# Designing an antibody against a Flavobacterium TlpA family protein

The target is a TlpA family protein disulfide reductase from Flavobacterium, possibly one domain of it. The binder is an antibody Fv, a heavy-chain and a light-chain variable domain. Every structure and binding outcome here is computed; none has been measured.

Target sequence: MFINFWATWCPPCIAEMPSFQNLYANYQDKIIFLFVTTDSFEKANTFMNKENLTLPVYQSITNPPLEMESSTIPATFLIDKQGNIVLAKIGTANWNSDSFRGKLDQLLKK

Starting antibody: VH: QVQLVQSGAEVKKPGSSVKVSCKASGGTFSNYEVSWVRQAPGQGLEWMGGIIPSFDLVNYAQKFQGRVTITADESSAYMELSSLRSEDTAVYYCATQDLYLLIVGFQYWGQGTLVTVSS VL: DIQMTQSPSTLSASVGDRVTITCRASQNIYNSLAWYQQKPGKAPNLLIYKASSLYTGVPSRFSGSGSGTEFTLTISSLQPDDLATYYCQQSYDYNTFGQGTKVEVK

Modelled complex:
Amino acid sequence: MFINFWATWCPPCIAEMPSFQNLYANYQDKIIFLFVTTDSFEKANTFMNKENLTLPVYQSITNPPLEMESSTIPATFLIDKQGNIVLAKIGTANWNSDSFRGKLDQLLKK
Amino acid sequence: QVQLVQSGAEVKKPGSSVKVSCKASGGTFSNYEVSWVRQAPGQGLEWMGGIIPSFDLVNYAQKFQGRVTITADESSAYMELSSLRSEDTAVYYCATQDLYLLIVGFQYWGQGTLVTVSS
Amino acid sequence: DIQMTQSPSTLSASVGDRVTITCRASQNIYNSLAWYQQKPGKAPNLLIYKASSLYTGVPSRFSGSGSGTEFTLTISSLQPDDLATYYCQQSYDYNTFGQGTKVEVK
Repeated sequence: MFINFWATWCPPCIAEMPSFQNLYANYQDKIIFLFVTTDSFEKANTFMNKENLTLPVYQSITNPPLEMESSTIPATFLIDKQGNIVLAKIGTANWNSDSFRGKLDQLLKK
Repeated sequence: QVQLVQSGAEVKKPGSSVKVSCKASGGTFSNYEVSWVRQAPGQGLEWMGGIIPSFDLVNYAQKFQGRVTITADESSAYMELSSLRSEDTAVYYCATQDLYLLIVGFQYWGQGTLVTVSS
Repeated sequence: DIQMTQSPSTLSASVGDRVTITCRASQNIYNSLAWYQQKPGKAPNLLIYKASSLYTGVPSRFSGSGSGTEFTLTISSLQPDDLATYYCQQSYDYNTFGQGTKVEVK
């Protein structure tokens, strides 16, 4: 399970969105992706349409679990089937790099 | 193998609200996304929104944004639709997707709840 | 928003016929497509997920094909129990159902 915390007012979040779109297209049938925002659905969906992104968005009703709390966005977590955080990244990354996809493929084999 | 049992049929007046429940029998929603799908008489299926109870995450179809509220606990999910109109007359289903088996589709469906909106 | 268009809206066929239903997406949904069967007064049943994967307990006469924007559900030899309405559903960007295809006896 892949969880990304973002907002429309966060330039580093926006900068990584194209790499997430590519990752989602290749892995959406292998991993659950949760793109979580504090923005209203109207703002988030308007942003996605404007940027030609097709990423489904969730809003958090309550604060996330303590293990996933971050005062800084973007924040991204990879969670295994037992609920363990196996990757945590604060800040922008290239989520569609060969290096990251190779690591992800190894984790999916377990 | 979760069985979904929904609350009974309701008759409502225009302008009122309805809250439909969906209970997991013999299990919990801890590994599921719960969606709400409606079907007007003689019409097709329409997704309204969903909730992931273990993370308290929701999303809504744009058409229902502002009128629908979806909530849940470990074993029950709820959908509340406000400002009812005659066009909201439909059967309302809850349906689940397993978050970890990656069956991309709604595996388990409740029996449906008929909501009739008439003056 | 991703639009899903099914054709035909109604299909008449005889028992034993090969039946084909198509579903078209307004943009690339890759393989994020499911097929459902619904009989009157009952909830839908999942038939196919990920465009071509047969769900547990579904008869092998059902098959799905396609990717991207065009998808097909095939019933290789129609049985009386297969008379129903069929829906496709994309799950790439939220969820959208096609308008349905009613299969009737000729």

Residues are numbered sequentially along each chain, not by an antibody scheme.

## The site

The antibody covers a mostly greasy surface. Heavy-chain CDR-H2 runs beside the target strand at Tyr58 to Ser60, with backbone hydrogen bonds to Gln59 and Ile61. CDR-H3 reaches Met1, Lys81 and the loop from Lys30 to Ile32. The light chain sits over Gln21, Tyr24, Ala25, Gln28 and Asp29, and its CDR-L3 extends to Asn45, Thr54, Pro56 and Val57. Each design below starts from the best design so far.

## Across both chains, then the CDR-H2 strand

The first design makes four changes: heavy-chain I51V, L99G and L102T, and light-chain Y30W. The complex formed by the target and the binder bearing them is predicted to be looser than with the starting antibody, which is kept. Originally Leu99 packs against Met1, Leu102 against Lys30, Ile31 and Ile32, and light-chain Tyr30 against Ala25, while Ile51 only grazes Ile61. The new contacts can't be modelled reliably. Losing two leucines probably costs greasy contact, but the changes can't be separated.

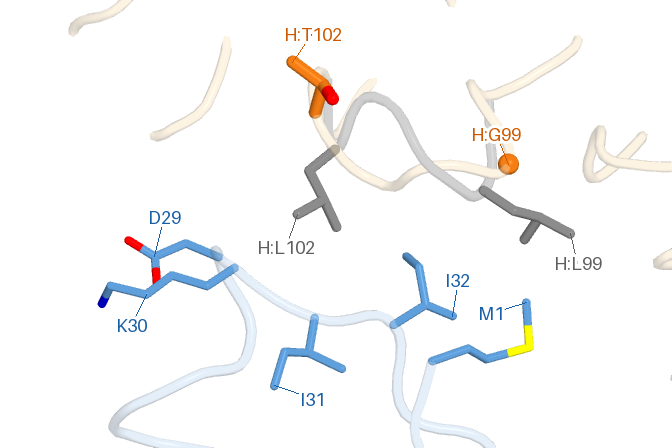
Heavy-chain L102T and L99G near target Met1 and Asp29 to Ile32, laid onto the earlier design's pose; old side chains are gray, new ones orange and target residues blue. Only one of the repeated predictions is pictured each time, with dashes for its possible hydrogen bonds; a bond that most other predictions lack is treated as absent in the text.

Next comes heavy-chain V58S, in the middle of CDR-H2. This change is predicted to decrease the antibody's affinity for the target by a large margin, so Val58 stays. Val58 pairs with Gln59 through its backbone and rests its side chain on Ile61. Serine is smaller and more polar, so it likely gives Ile61 a poorer partner, though no reliable pose shows what replaces the contact.

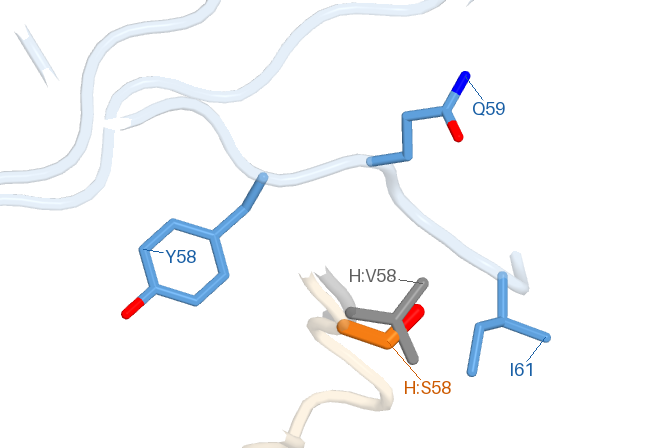
Heavy-chain V58S beside target Tyr58, Gln59 and Ile61, laid onto the earlier design's pose.

## Light-chain positions 30 and 94

Light-chain Y30I alters CDR-L1. What it does to binding, by prediction, is leave it about as it was, and the change is not carried forward. Tyr30 packs on Ala25, and so does Ile30. Ala25 is small, so either side chain can probably cover it.

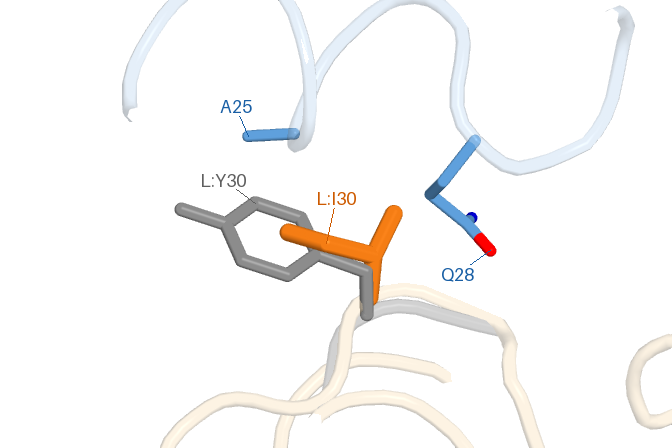
Light-chain Y30I with target Ala25 and Gln28.

Light-chain Y94L moves to CDR-L3. The change is predicted to be highly unfavorable for binding, and Tyr94 is kept. Tyr94 packs on Pro56 and Val57, and its side chain hydrogen-bonds to Asn45 and to the backbone of Val57. Leucine cannot make those hydrogen bonds, which may explain the loss; its own pose is uncertain.

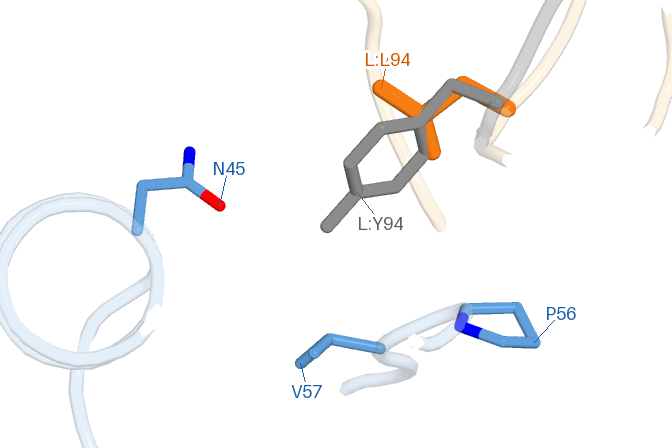
Light-chain Y94L with target Asn45, Pro56 and Val57.

Light-chain Y94M tries a longer, more flexible side chain at the same place. Predicted engagement of the target by this variant wanes sharply, and Tyr94 remains. Methionine, like leucine, is greasy but lacks the hydroxyl group behind tyrosine's hydrogen bonds to Asn45 and Val57. Again, no dependable pose emerges.

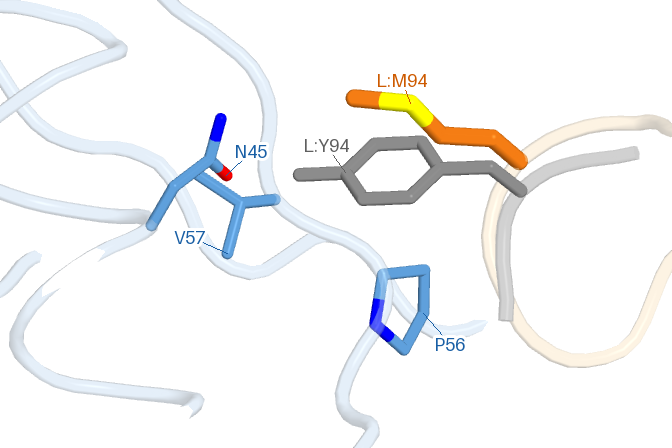
Light-chain Y94M with target Asn45, Pro56 and Val57.

## Heavy-chain position 100 and its surroundings

Heavy-chain Y100W sits in CDR-H3. The complex formed by the target and the binder bearing it is predicted to be tighter than with the starting antibody, so Trp100 is carried forward. Tyr100 packs on Met1 and Lys81; Trp100 keeps both and adds Asp80. The larger aromatic surface is a plausible reason. Light-chain Tyr94 also gains packing on Phe41 and Asn45.

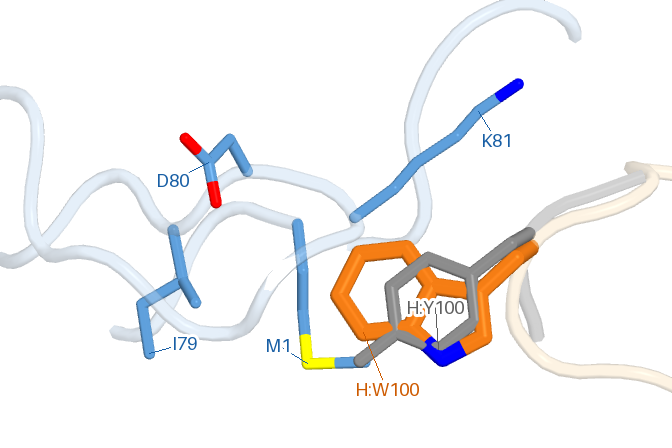
Heavy-chain Y100W with target Met1, Ile79, Asp80 and Lys81.

The following design combines heavy-chain N59W, L99K and W100Y with light-chain Y92F. Together these changes are predicted to decrease the antibody's affinity for the target greatly, and none is kept. They disturb Asn59 on Phe41 and Tyr58, Leu99 on Met1, Trp100 on Met1, Asp80 and Lys81, and light-chain Tyr92, which hydrogen-bonds to Gln21. Phenylalanine cannot make that last bond, but with four changes and no reliable pose, the blame can't be assigned.

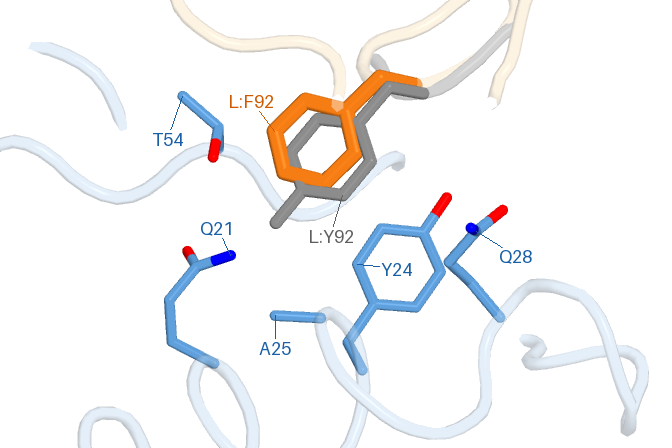
Light-chain Y92F with target Gln21, Tyr24, Ala25, Gln28 and Thr54, laid onto the earlier design's pose.

## The CDR-H2 turn and the far end of CDR-H3

Heavy-chain D56G changes the CDR-H2 turn. What it does to binding, by prediction, is strengthen it, and Gly56 joins Trp100 in the best design so far. Asp56 hydrogen-bonds to Thr62 and packs on Ile61 and Thr62. Gly56 gives all that up, keeping only the backbone pairing with Ile61. The contacts alone don't explain a gain; perhaps burying a charge costs more than those contacts return.

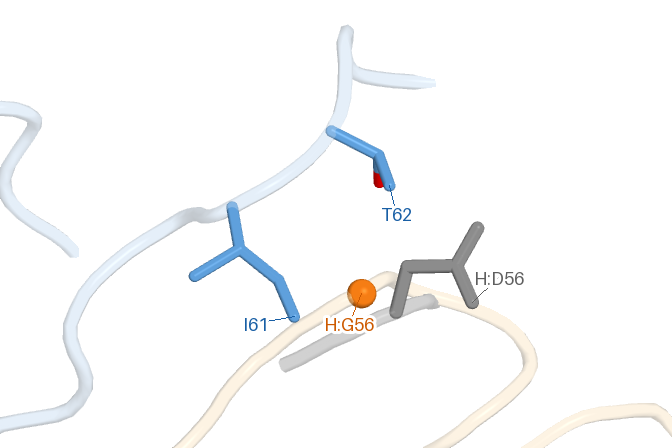
Heavy-chain D56G with target Ile61 and Thr62.

Heavy-chain Q107D lies toward the end of CDR-H3. It is predicted to be neutral for binding and, on its own, is not adopted. Neither Gln107 nor Asp107 has a steady contact with the target, which fits the lack of effect.

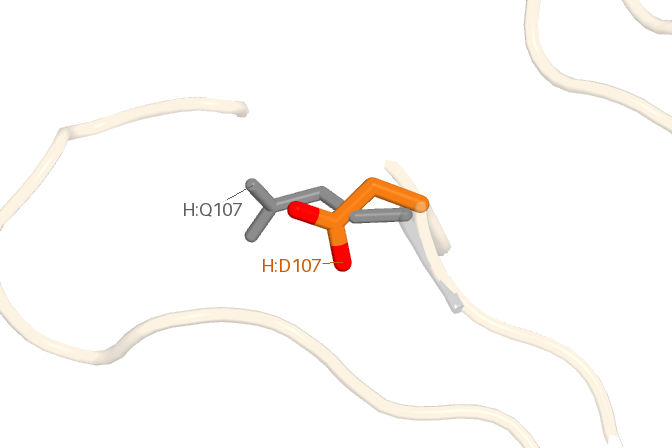
Heavy-chain Q107D, with no target residue close enough to draw.

## CDR-L3 and its partners

Another four-part design pairs heavy-chain L101R and L102G with light-chain N31D and Y94F. Its predicted engagement of the target wanes severely, and the best design so far stands. Leu101 has no steady contact, but Leu102 covers Lys30 to Ile32, light-chain Asn31 hydrogen-bonds to Gln28 and Asp29, and Tyr94 bonds to Asn45 and the backbone of Val57. N31D places a negative charge near Asp29, a likely source of repulsion, yet its share of the loss is unknown.

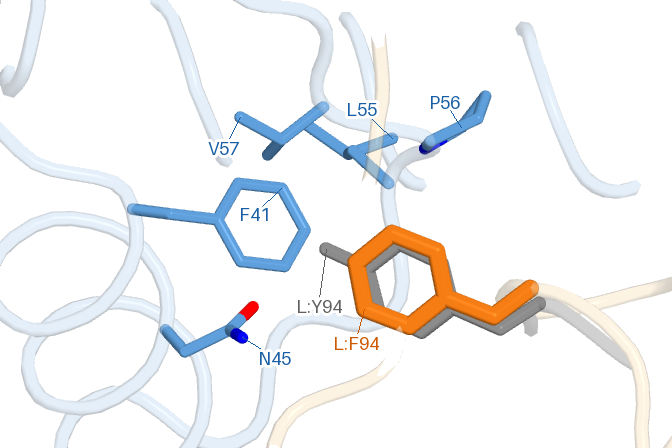
Light-chain Y94F with target Phe41, Asn45, Leu55, Pro56 and Val57.

Now heavy-chain Q107D returns alongside light-chain N31S, D93Y and Y94L. The complex formed by the target and the binder bearing all four is predicted to be tighter than with the best design so far, and all four are carried forward. Asp93 only packs on Thr54; Tyr93 hydrogen-bonds to Asn45 and packs on Met48, Thr54, Leu55 and Val57. Leu94 keeps just Phe41, and Ser31 loses the bonds to Gln28 and Asp29. Tyr93 seems to take over much of old Tyr94's role, which may be why leucine is tolerated here, though the group's gain can't be pinned on one change.

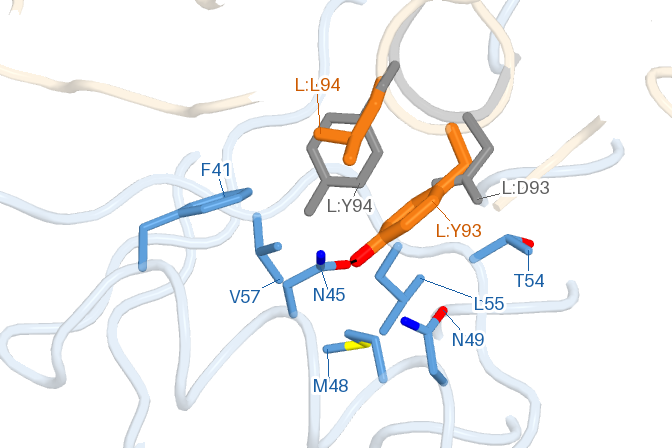
Light-chain D93Y and Y94L with target Phe41, Asn45, Met48, Asn49, Thr54, Leu55 and Val57.

The next design has heavy-chain I51K and L102G with light-chain Y92H and L94E. Together they are predicted to decrease the antibody's affinity for the target by a wide margin, and all are dropped. The whole pose shifts. Gly102 hardly reaches Ile32, His92 loses the bond to Gln21, and heavy-chain Glu33 lets go of Tyr58. Glu94 still packs on Phe41, although a charge probably suits that aromatic ring less well than leucine does. No single change can be blamed.

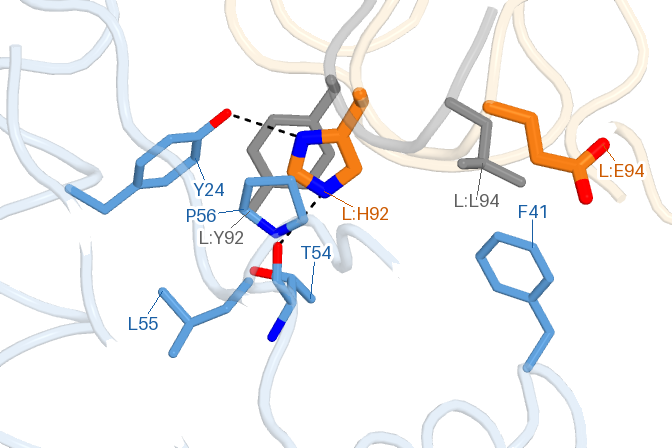
Light-chain Y92H and L94E with target Tyr24, Phe41, Thr54, Leu55 and Pro56, the old binder laid onto the new pose.

## Along the CDR-H2 strand

Heavy-chain V58Y returns to the strand-pairing position. What it does to binding, by prediction, is weaken it greatly, so Val58 stays. Tyr58 keeps the backbone pairing with Gln59 and even adds contacts with Phe41 and Ser60. Counting contacts therefore fails to explain the result. Its bulk may strain the fit, since Glu33 loses its packing on the target's Tyr58 and Trp100 its packing on Ile79.

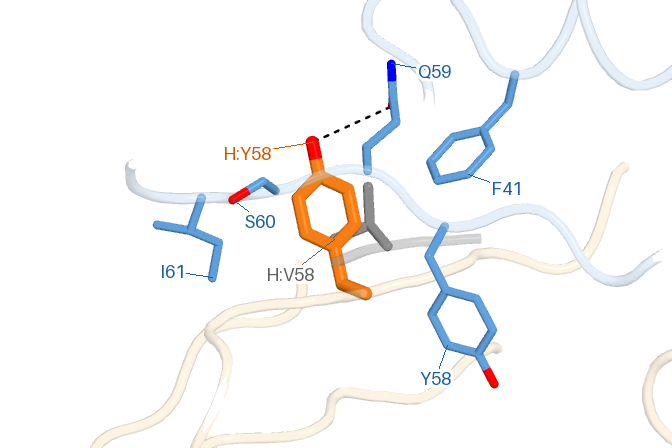
Heavy-chain V58Y with target Phe41, Tyr58, Gln59, Ser60 and Ile61.

Heavy-chain V58I makes a gentler change there. It is predicted to be neutral for binding, and valine is retained. Ile58 reproduces the backbone pairing with Gln59 and the packing on Gln59 and Ile61. The two side chains are close in size and equally greasy.

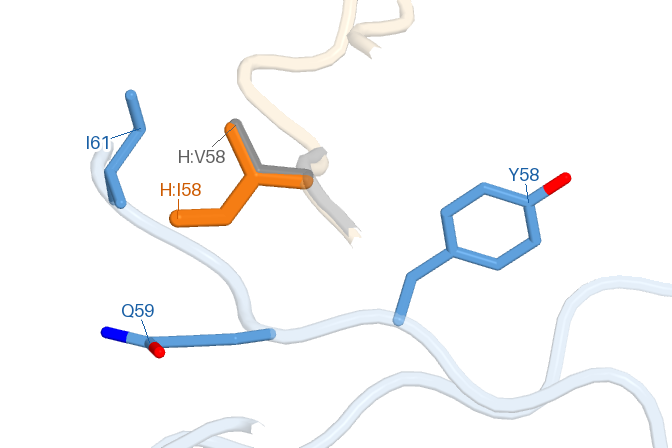
Heavy-chain V58I with target Tyr58, Gln59 and Ile61.

Heavy-chain L57F alters the neighboring residue. Predicted engagement of the target by this variant persists essentially unchanged, and Leu57 stays. Leu57 packs on Val36, Tyr58 and Ser60; Phe57 keeps these and adds Ile3, Phe5 and Leu34. Why the extra contact brings no predicted gain is not clear from the contacts.

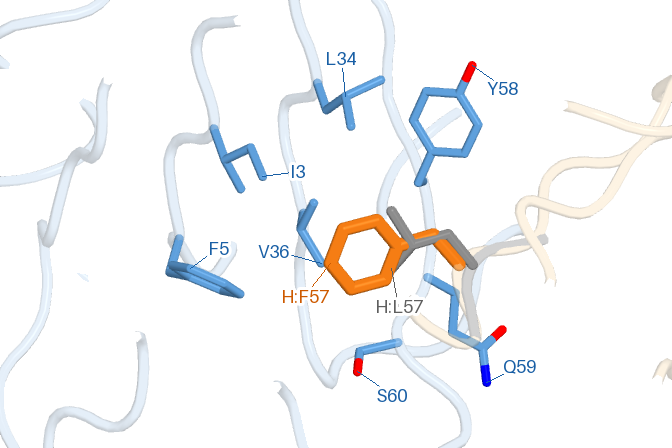
Heavy-chain L57F with target Ile3, Phe5, Leu34, Val36, Tyr58, Gln59 and Ser60.

A broader CDR-H1 and CDR-H2 design carries heavy-chain E33F, I52T, V58I and N59I. The complex formed by the target and the binder bearing these is predicted to be much looser than with the best design so far, which is unchanged. Phe33 cannot replace Glu33's hydrogen bond to Tyr58, Thr52 loses Leu34 and Tyr58, and Ile59 trades Phe41 for Pro56 and Val57. Since V58I alone is neutral, the trouble probably lies among the other three.

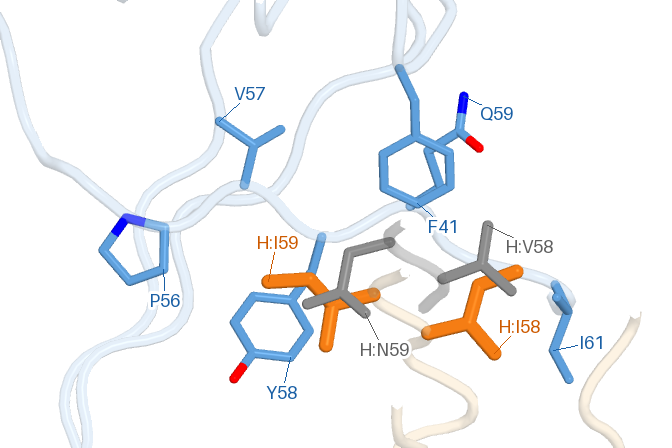
Heavy-chain V58I and N59I with target Phe41, Pro56, Val57, Tyr58, Gln59 and Ile61.

## The Lys30 to Ile32 loop and its light-chain neighbor

Heavy-chain L102I swaps one greasy CDR-H3 side chain for another. The change is not predicted to alter the antibody's affinity for the target noticeably, and Leu102 remains. Ile102 still covers Lys30, Ile31 and Ile32, and also touches Asp29. Similar size and greasiness likely account for the tie.

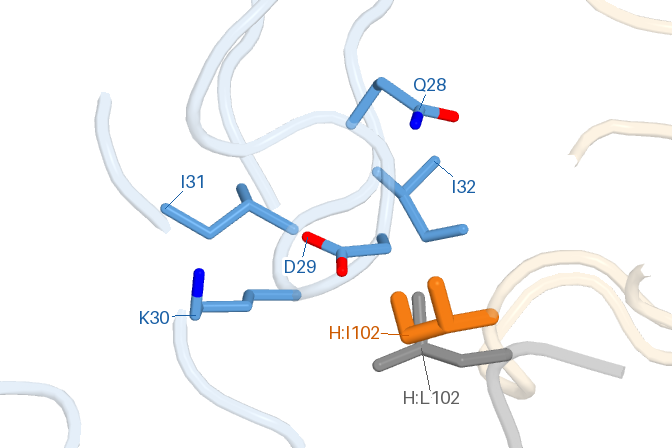
Heavy-chain L102I with target Gln28, Asp29, Lys30, Ile31 and Ile32.

Light-chain Y30S revisits CDR-L1. What it does to binding, by prediction, is leave it much as it is, and Tyr30 is retained. Ser30 gives up Ala25 but hydrogen-bonds to Gln28, while light-chain Tyr92 loses its bonds to Gln21 and Thr54. These gains and losses may roughly cancel.

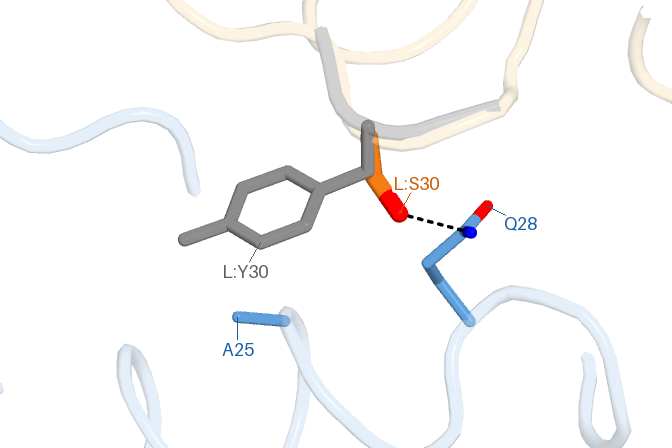
Light-chain Y30S with target Ala25 and Gln28.

## The overall best design

The overall best design carries heavy-chain D56G, Y100W and Q107D, and light-chain N31S, D93Y and Y94L. It is predicted to bind far better than the starting antibody.

Final antibody: VH: QVQLVQSGAEVKKPGSSVKVSCKASGGTFSNYEVSWVRQAPGQGLEWMGGIIPSFGLVNYAQKFQGRVTITADESSAYMELSSLRSEDTAVYYCATQDLWLLIVGFDYWGQGTLVTVSS VL: DIQMTQSPSTLSASVGDRVTITCRASQNIYSSLAWYQQKPGKAPNLLIYKASSLYTGVPSRFSGSGSGTEFTLTISSLQPDDLATYYCQQSYYLNTFGQGTKVEVK

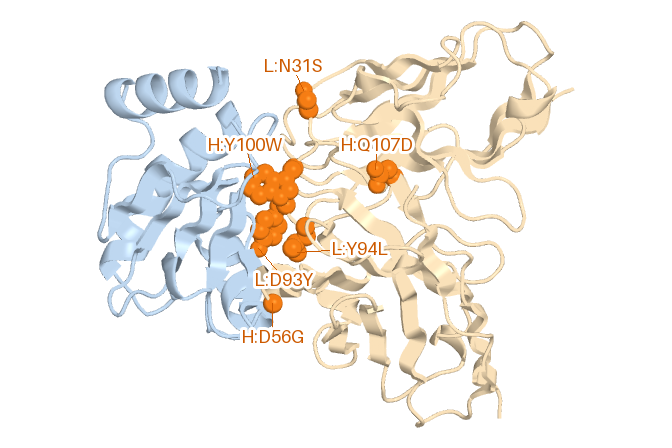
The whole final complex, with the target pale blue, the binder pale orange and the side chains that differ from the start shown as orange spheres.

## What this target wants from a binder

The predictions favor a snug, greasy CDR-H2 strand. Heavy-chain position 58 wants valine or isoleucine beside Ile61; serine and tyrosine each cost a great deal on their own. Position 57 accepts leucine or phenylalanine, and position 56 favors glycine over aspartate, with its backbone still paired to Ile61. Glu33, Ile52 and Asn59 are safest left alone, though they were changed only in groups.

In CDR-H3, tryptophan at 100 is favored over tyrosine against Met1 and Lys81. Position 102 suits leucine or isoleucine over Lys30 to Ile32; glycine and threonine appear only in weaker combinations. Position 107 has little influence.

In CDR-L3, the predictions favor a tyrosine that can hydrogen-bond to Asn45. With aspartate at 93, position 94 needs to be tyrosine, and leucine or methionine there is costly. With tyrosine at 93, leucine at 94 works within the favored group. Tyr92 is best kept, with the caveat that its replacements were never tested alone. Light-chain position 30 is forgiving, accepting tyrosine, isoleucine or serine.

Above all, avoid bulk or polarity at heavy-chain 58, and be wary of adding charge to the greasy contacts, where it appears only in losing combinations.